The binder covers a mixed surface on a MSMEG_0570 family protein from Gammaproteobacteria. On one side, a helix and the loop after it offer valine, phenylalanine and tyrosine side chains, with a serine nearby at the start of the next helix. On the other, strands present tyrosines among polar asparagine and glutamine residues.

The target sequence is: MPAVNFTLIWPDGEQAQYYSPSTVIYQHLEAGTSYSQRDFGERIRQALTRASDRVQERFGYACSAASAELATLETKLKQLHTQKISGEIQVLEFRQ

The starting design is a helical minibinder of 94 residues: NDIREILRLFALLHDGAARFFIINMFFDIIGAGDKDARRLKRRLEGSPSEAERRFSAMSRKEQERLLKELLKIVEGDPEKLRAMLKVMKKFMED

Here is the predicted structure of the unmutated complex.
């Protein structure tokens, strides 16, 4: 199961790239689609938790990279909320 | 021995993303509490995406040297070496 990078455009204008250790991310996000902050948070938590679970089931160790990316993404969502920045998150592209 | 087999299997990974995945799994097997592993992981500092870019910028020789340094941390720990070899073998299965 190959790793996938994905690029987001945040409603504050930031563009950044993130890592998924599994292609499971394709079941939760679509390139070119924008999501509300709440919907994105639900999707990304499911996606990266499932990715880490698949790694743990196959190899016996949870994937710290998946957990680290989820924490980063949830911190950004909390920052947007605290700063009262509205708007959607756009998934720009995937890269394998 | 387990170290030589791990190095042999790693050399068969043609895909840089696969090599990065294995390096990360080995850091996870060693554990975040190991001071030598934390020092070594600073070469891949940043978010996981940034770490992948740093790793991909390394030559194959540099990547293998990083693996050799990881294996040196656990060379006296046969249980962790066996766990690493088990991960390698399972990753290589179709």

All structures here are predicted, and the binding outcomes are computed from them, not measured.

At the start, binder helix 2 lies against target Y19, V55, F59, Y61 and S64. Helix 4 meets the target's strands at N5, Y18 and Y19 and its helix at A65, A68 and E69, while helix 6 reaches target R58, F59 and Y61. Each mutant is made from the best design so far and compared with it, and its edits are carried forward only if it ranks better. Edits always refer to the binder.

The first mutant is N24R+E52R+K90R. Binder N24 in helix 2 grazes target A65, E52 in helix 4 hydrogen-bonds to target N5 and rests on Y19, and K90 in helix 6 lies against target R58 and F59, its backbone bonded to R58. The mutant ranks worse. R24 gains a hydrogen bond to target S64 and R90 one to the backbone of target R58, but R52 loses the bond to target N5. That loss may outweigh the gains, though the three edits cannot be judged separately.

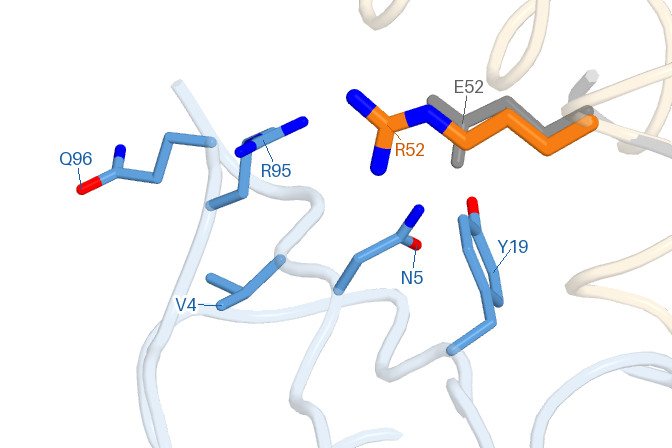
E52R near target N5, Y19 and R95, with the old side chain gray, the new one orange and target residues blue. In every panel, a dashed line is a polar contact in that particular model; a bond that most other predictions lack is treated as absent in the text.

D28E lengthens a helix 2 aspartate that hydrogen-bonds to both the backbone and the side chain of target S64. Predicted binding is reduced. Glutamate keeps these bonds, while binder V87 gains contact with target Y61 and binder E52 slips off target Y19. Fitting in the extra methylene may shift the way the binder sits.

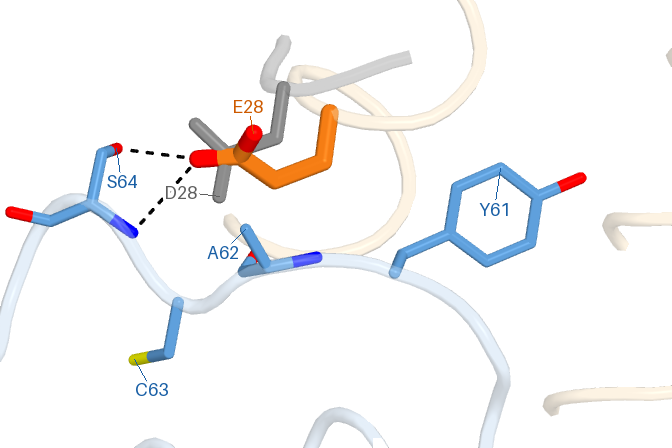
D28E beside target Y61, A62, C63 and S64.

D28A takes away the carboxylate that engages target S64. This mutant is predicted to bind far more weakly. Alanine only brushes target Y61 and A62, and new contacts from binder V87 and K90 do not compensate. A carboxylate is a natural partner for a serine hydroxyl and an exposed backbone NH at the start of a helix, which probably explains why removing it costs more than lengthening it.

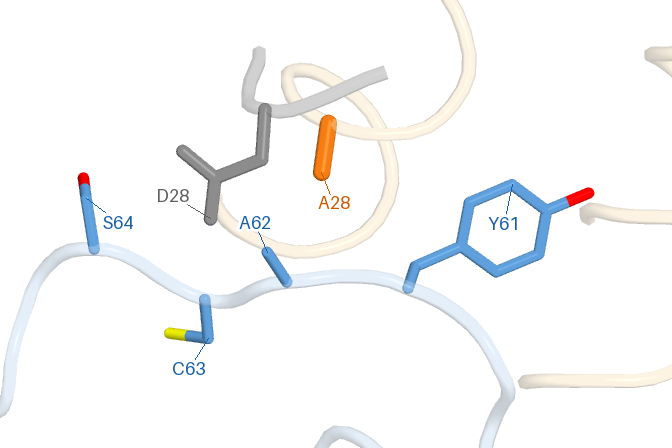
D28A with the target stretch from Y61 to S64.

E75K reverses a charge in a binder loop that has no lasting contact with the target. Predicted binding is essentially unchanged, and the edit is not kept. The lysine also stays clear of the target, so it presumably has little to gain or lose.

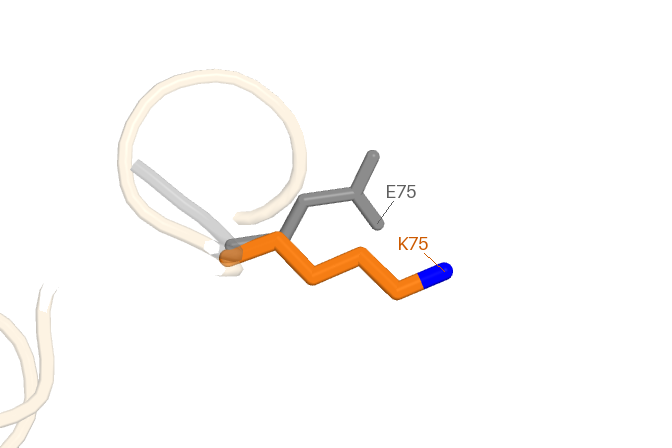
E75K, with no target residue near enough to be drawn.

In helix 6, A83I enlarges an alanine that sits against target Y61. The edit is predicted to be harmful. Isoleucine touches the same tyrosine and finds no new partner. The contacts do not explain the loss, although a branched side chain may fit this spot less comfortably than a methyl group.

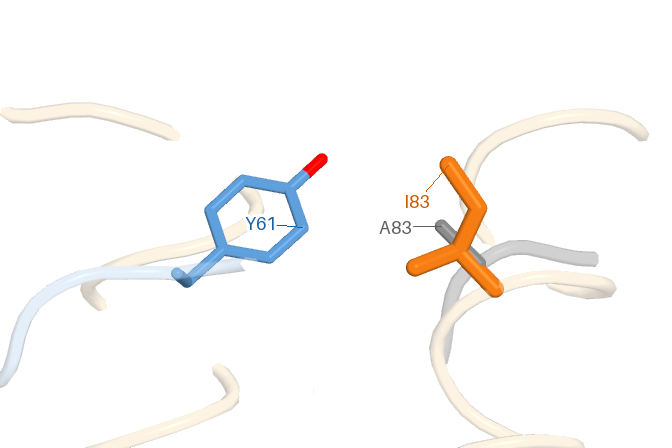
A83I next to target Y61.

F21L+D28Y+S47N alters a helix 2 ring lying on target V55 and F59, the aspartate bonded to target S64, and a loop serine that skims target E69. The combination ranks far worse. The binder can no longer be placed reliably, so there are no new contacts to interpret. Given D28A, the missing carboxylate is a likely contributor, but the other edits may share the blame.

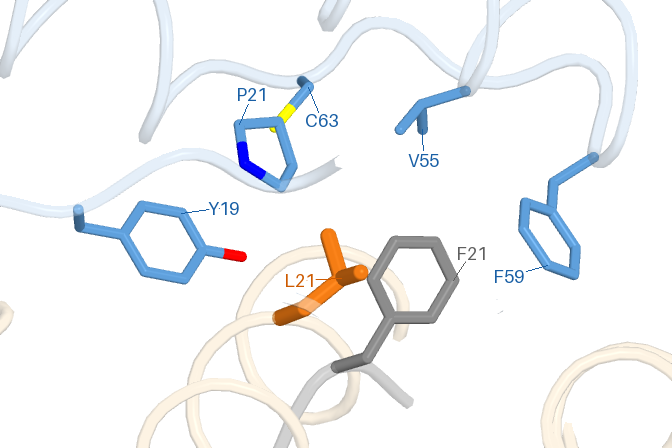
F21L among target Y19, P21, V55, F59 and C63.

Next comes I29A+F91W+E93I. Binder I29 in helix 2 touches target Y61; in helix 6, F91 touches target F59 and E93 has no regular partner. Predicted binding is greatly reduced. A29 and W91 still reach the same target rings, so the list of partners gives no clear cause. Alanine may cover its tyrosine too thinly, or tryptophan may be too bulky for its place.

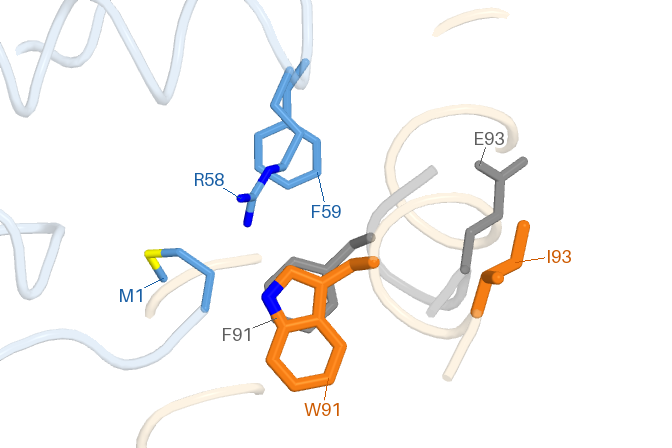
F91W and E93I with target M1, R58 and F59.

D28H+I29L+V87L replaces the aspartate at target S64, the isoleucine on target Y61 and a helix 6 valine on target F59. The mutant is predicted to bind much worse, and its position on the target is uncertain. Both leucines preserve hydrophobic character, which makes the loss of the aspartate the leading suspect, though it is not tested alone here.

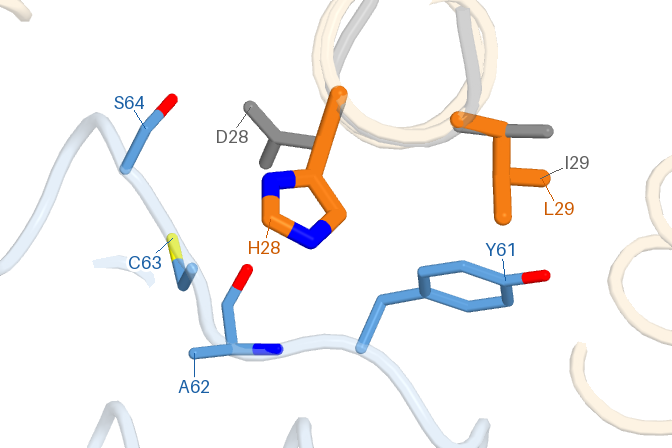
D28H and I29L, laid onto the earlier design's pose, near target Y61, A62, C63 and S64.

E52Y puts an aromatic ring in place of the glutamate that bonds to target N5 and leans on Y19. It ranks worse. The tyrosine presses against target N5 without a hydrogen bond, and contact with target Y19 is gone. As with arginine at this position, the likely problem is the lack of a well-placed acceptor for the asparagine's amide.

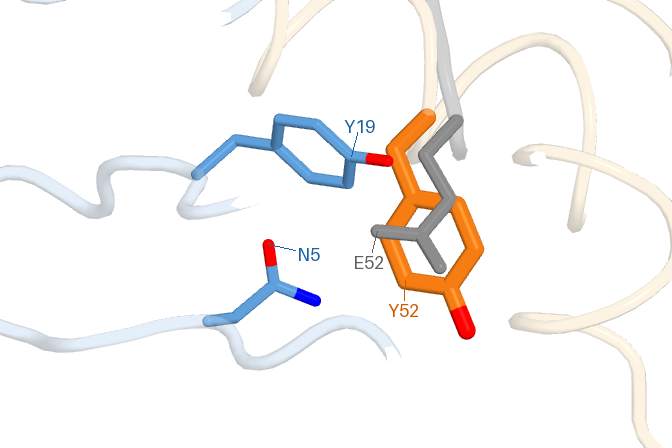
E52Y beside target N5 and Y19.

N24F brings a large hydrophobic side chain to the helix 2 position that lightly touches target A65. The edit is predicted to be harmless, ranking about the same, and is not carried forward. Phenylalanine does settle against target A65, but covering such a small side chain apparently adds little.

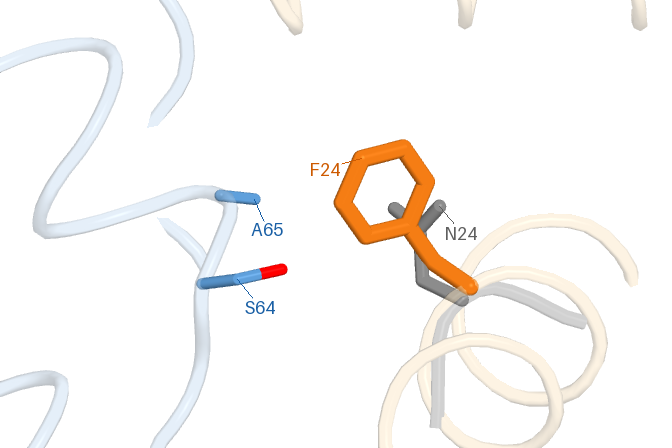
N24F near target S64 and A65.

D28G removes the whole side chain that bonds to target S64. Predicted binding is sharply reduced. Glycine makes no lasting contact. Binder E52 leaves target Y19 and forms a salt bridge with target R95, and binder V87 reaches target Y61. The result matches D28A and again points to the lost serine bonds, with glycine's tendency to loosen helices a possible further cost.

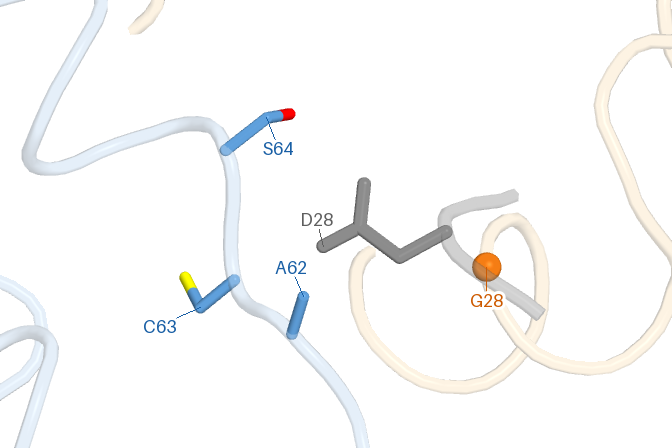
D28G with target A62, C63 and S64.

M25L exchanges one hydrophobic residue for another in helix 2, where methionine lies on target V55 and F59. The mutant is predicted to bind more tightly and becomes the best design so far. Leucine keeps contact with target F59 but not V55, while the side chain of binder K90 trades packing against target R58 for a hydrogen bond to its backbone. Leucine is less flexible than methionine and favors helices, so it may present a better-ordered surface to the ring.

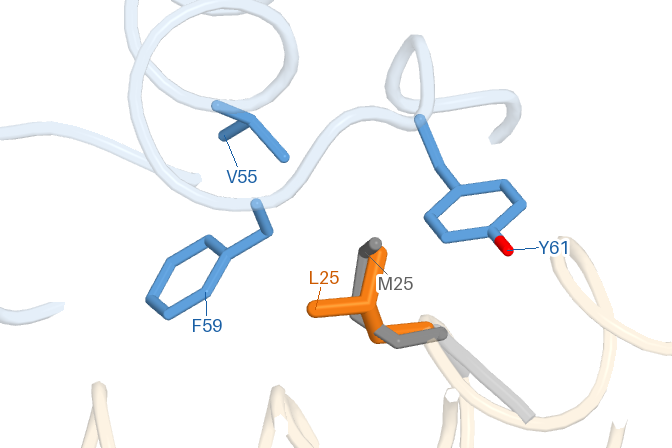
M25L among target V55, F59 and Y61.

With L25 in place, A17S adds a hydroxyl at a helix 2 position that has no consistent target partner. This ranks better, and S17 is carried forward too. The serine just reaches target A3. Elsewhere, binder K90 settles back against target R58, and binder S49 loses a bond to the backbone of target Q17. These small shifts do not clearly explain the gain.

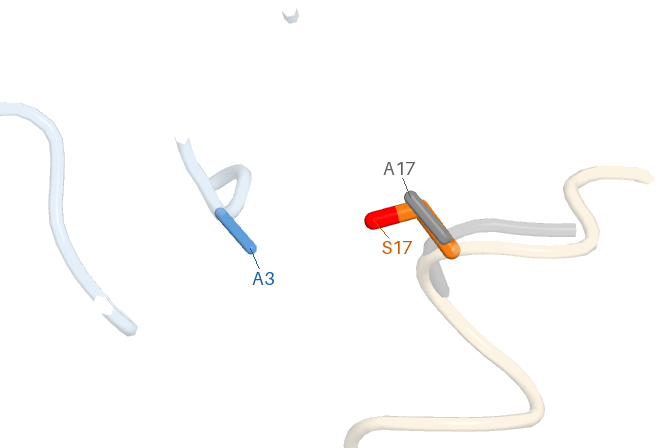
A17S next to target A3.

S17H+F21Y+K90E changes that serine near target A3, the phenylalanine now resting on target P21, V55 and F59, and the lysine against target R58 and F59. The mutant ranks far worse. H17 meets target M1, A3 and Y19 and bonds to the A3 backbone, and E90 forms a salt bridge with target R58. However, Y21 now sits on target P2 and P21, away from V55 and F59, and binder F91 also leaves target F59 for P2. Uncovering this hydrophobic patch plausibly costs more than the new contacts return.

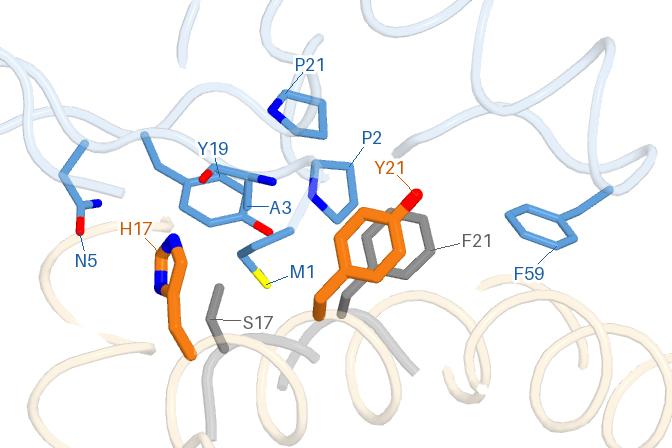
F21Y and S17H near target M1, P2, A3, Y19, P21 and F59.

F20V shrinks the helix 2 phenylalanine that lies against target Y19. The edit is predicted to be very harmful. Valine falls short of the target, and binder E52 loses its contact with target Y19 as well. The large ring seems to be needed to span the gap to this tyrosine, and it may also help to position the glutamate.

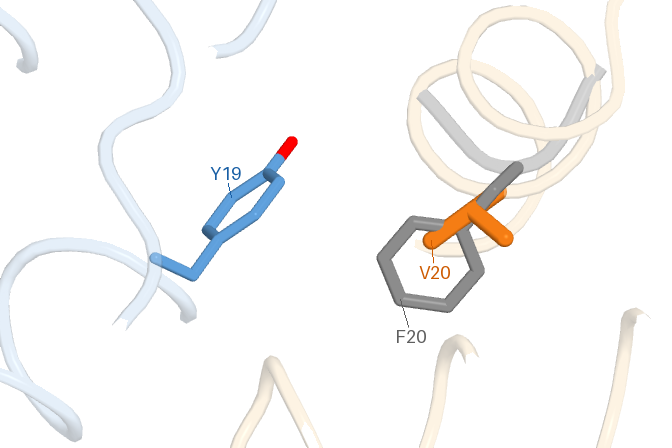
F20V facing target Y19.

P48R replaces a helix 4 proline nestled among target Y19, A65, A68 and E69. The mutant is predicted to bind far more weakly. Of those partners, arginine keeps only Y19. Binder F20 also loses target Y19, and binder S49 loses its hydrogen bonds to target N5 and Q17, although helix 6 gains contact with target Y61. In this setting, the long side chain appears to unseat its neighbors.

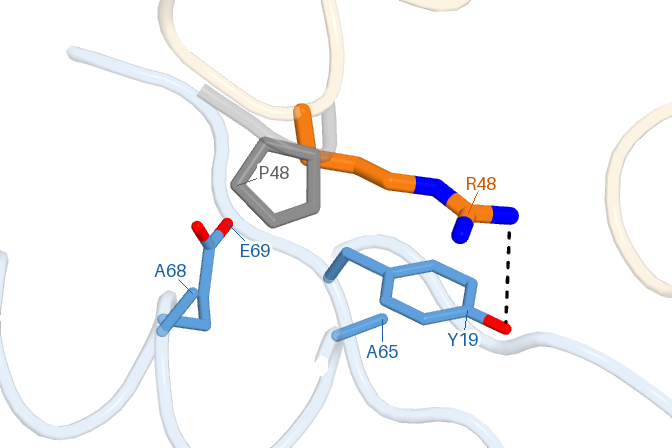
P48R among target Y19, A65, A68 and E69.

In L12K+E52N+K90G, the helix 1 leucine has no steady partner, the glutamate engages target N5 and Y19, and the lysine lies along target R58 and F59. Predicted binding is much reduced. N52 hardly reaches its partners, G90 keeps only the bond from its backbone to target R58, and K12 stays out of contact. Binder S49 and R53 also lose bonds to target N5 and Q17, respectively. Thinning two parts of the interface at once probably accounts for the drop.

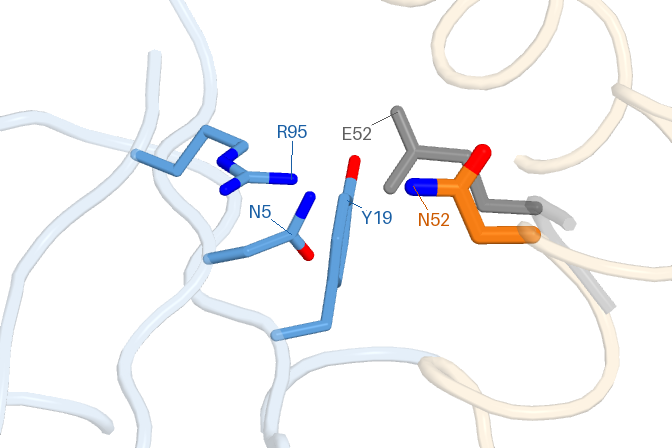
E52N near target N5, Y19 and R95.

E45K+P48R+S49G changes a loop glutamate with no regular contact, the proline among target Y19, A65, A68 and E69, and the adjacent serine, which bonds to target N5 and Q17 and touches Y18. Predicted binding is improved, and all three edits are kept. R48 now retains all of the proline's partners, and its backbone bonds to target E69, while the G49 backbone bonds to target N5 and E69. Binder N24, K41 and S47 gain contacts with target A65, S64 and Q17, respectively.

Because P48R alone ranks far worse, its companions must make the difference. Glycine may let the backbone approach more closely, while replacing proline frees an NH for the target's glutamate. A contribution from E45K cannot be excluded.

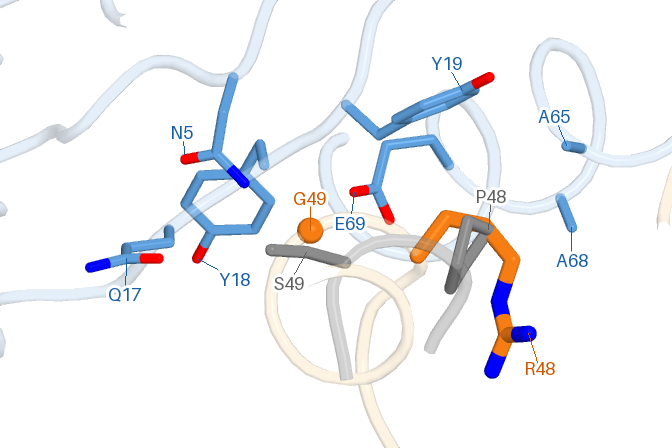
P48R and S49G with target N5, Q17, Y18, Y19, A65, A68 and E69.

F20L+G49Y+K90W alters the ring on target Y19, the glycine bonded to target N5 and E69, and the lysine that engages target R58 and F59. It ranks far worse, and no dependable arrangement of the complex emerges. Tyrosine may crowd the place where glycine fits, and the loss of the F20 ring recalls F20V, but no single edit can be held responsible.

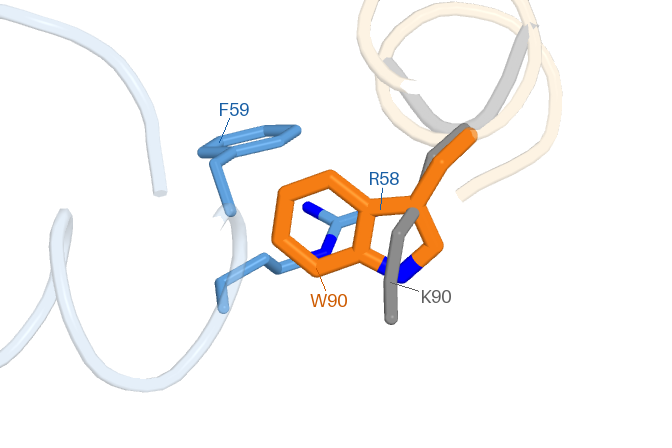
K90W, laid onto the earlier design's pose, beside target R58 and F59.

The best design overall carries A17S+M25L+E45K+P48R+S49G. It ranks far better than the starting design, and its interface is predicted with confidence.

Its sequence is: NDIREILRLFALLHDGSARFFIINLFFDIIGAGDKDARRLKRRLKGSRGEAERRFSAMSRKEQERLLKELLKIVEGDPEKLRAMLKVMKKFMED

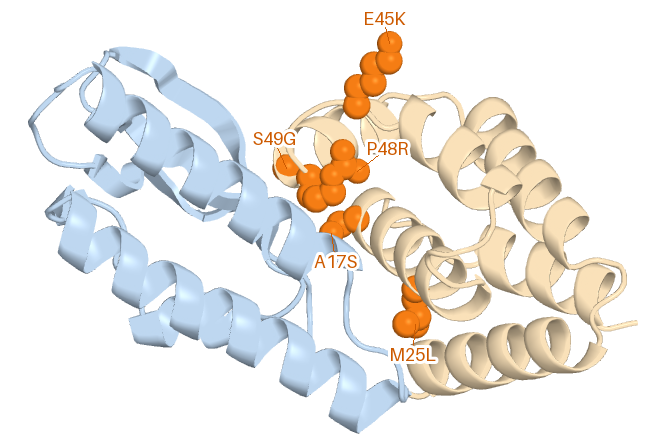
The whole final complex, with the target pale blue, the binder pale orange and the side chains that differ from the start as orange spheres.

The predictions favor a binder that covers target V55, F59 and Y61 with well-fitted hydrophobic side chains, here F21, L25, I29, V87 and F91, with binder K90 lying along target R58 and F59. Leucine is preferred to methionine at binder position 25, and alanine to isoleucine at 83. Target S64 is best served by aspartate at position 28, target Y19 by phenylalanine at 20, and target N5 by glutamate at 52. Serine is favored over alanine at 17, for no clear structural reason. Near target N5 and E69, the predictions favor backbone hydrogen bonds from binder R48 and G49, introduced together with K45.

They argue against removing or lengthening binder D28, shrinking F20, giving up the E52 hydrogen bond, or introducing R48 on its own. Extra bulk and new polar contacts are no sure gain, least of all when they draw the binder's aromatic rings away from target F59.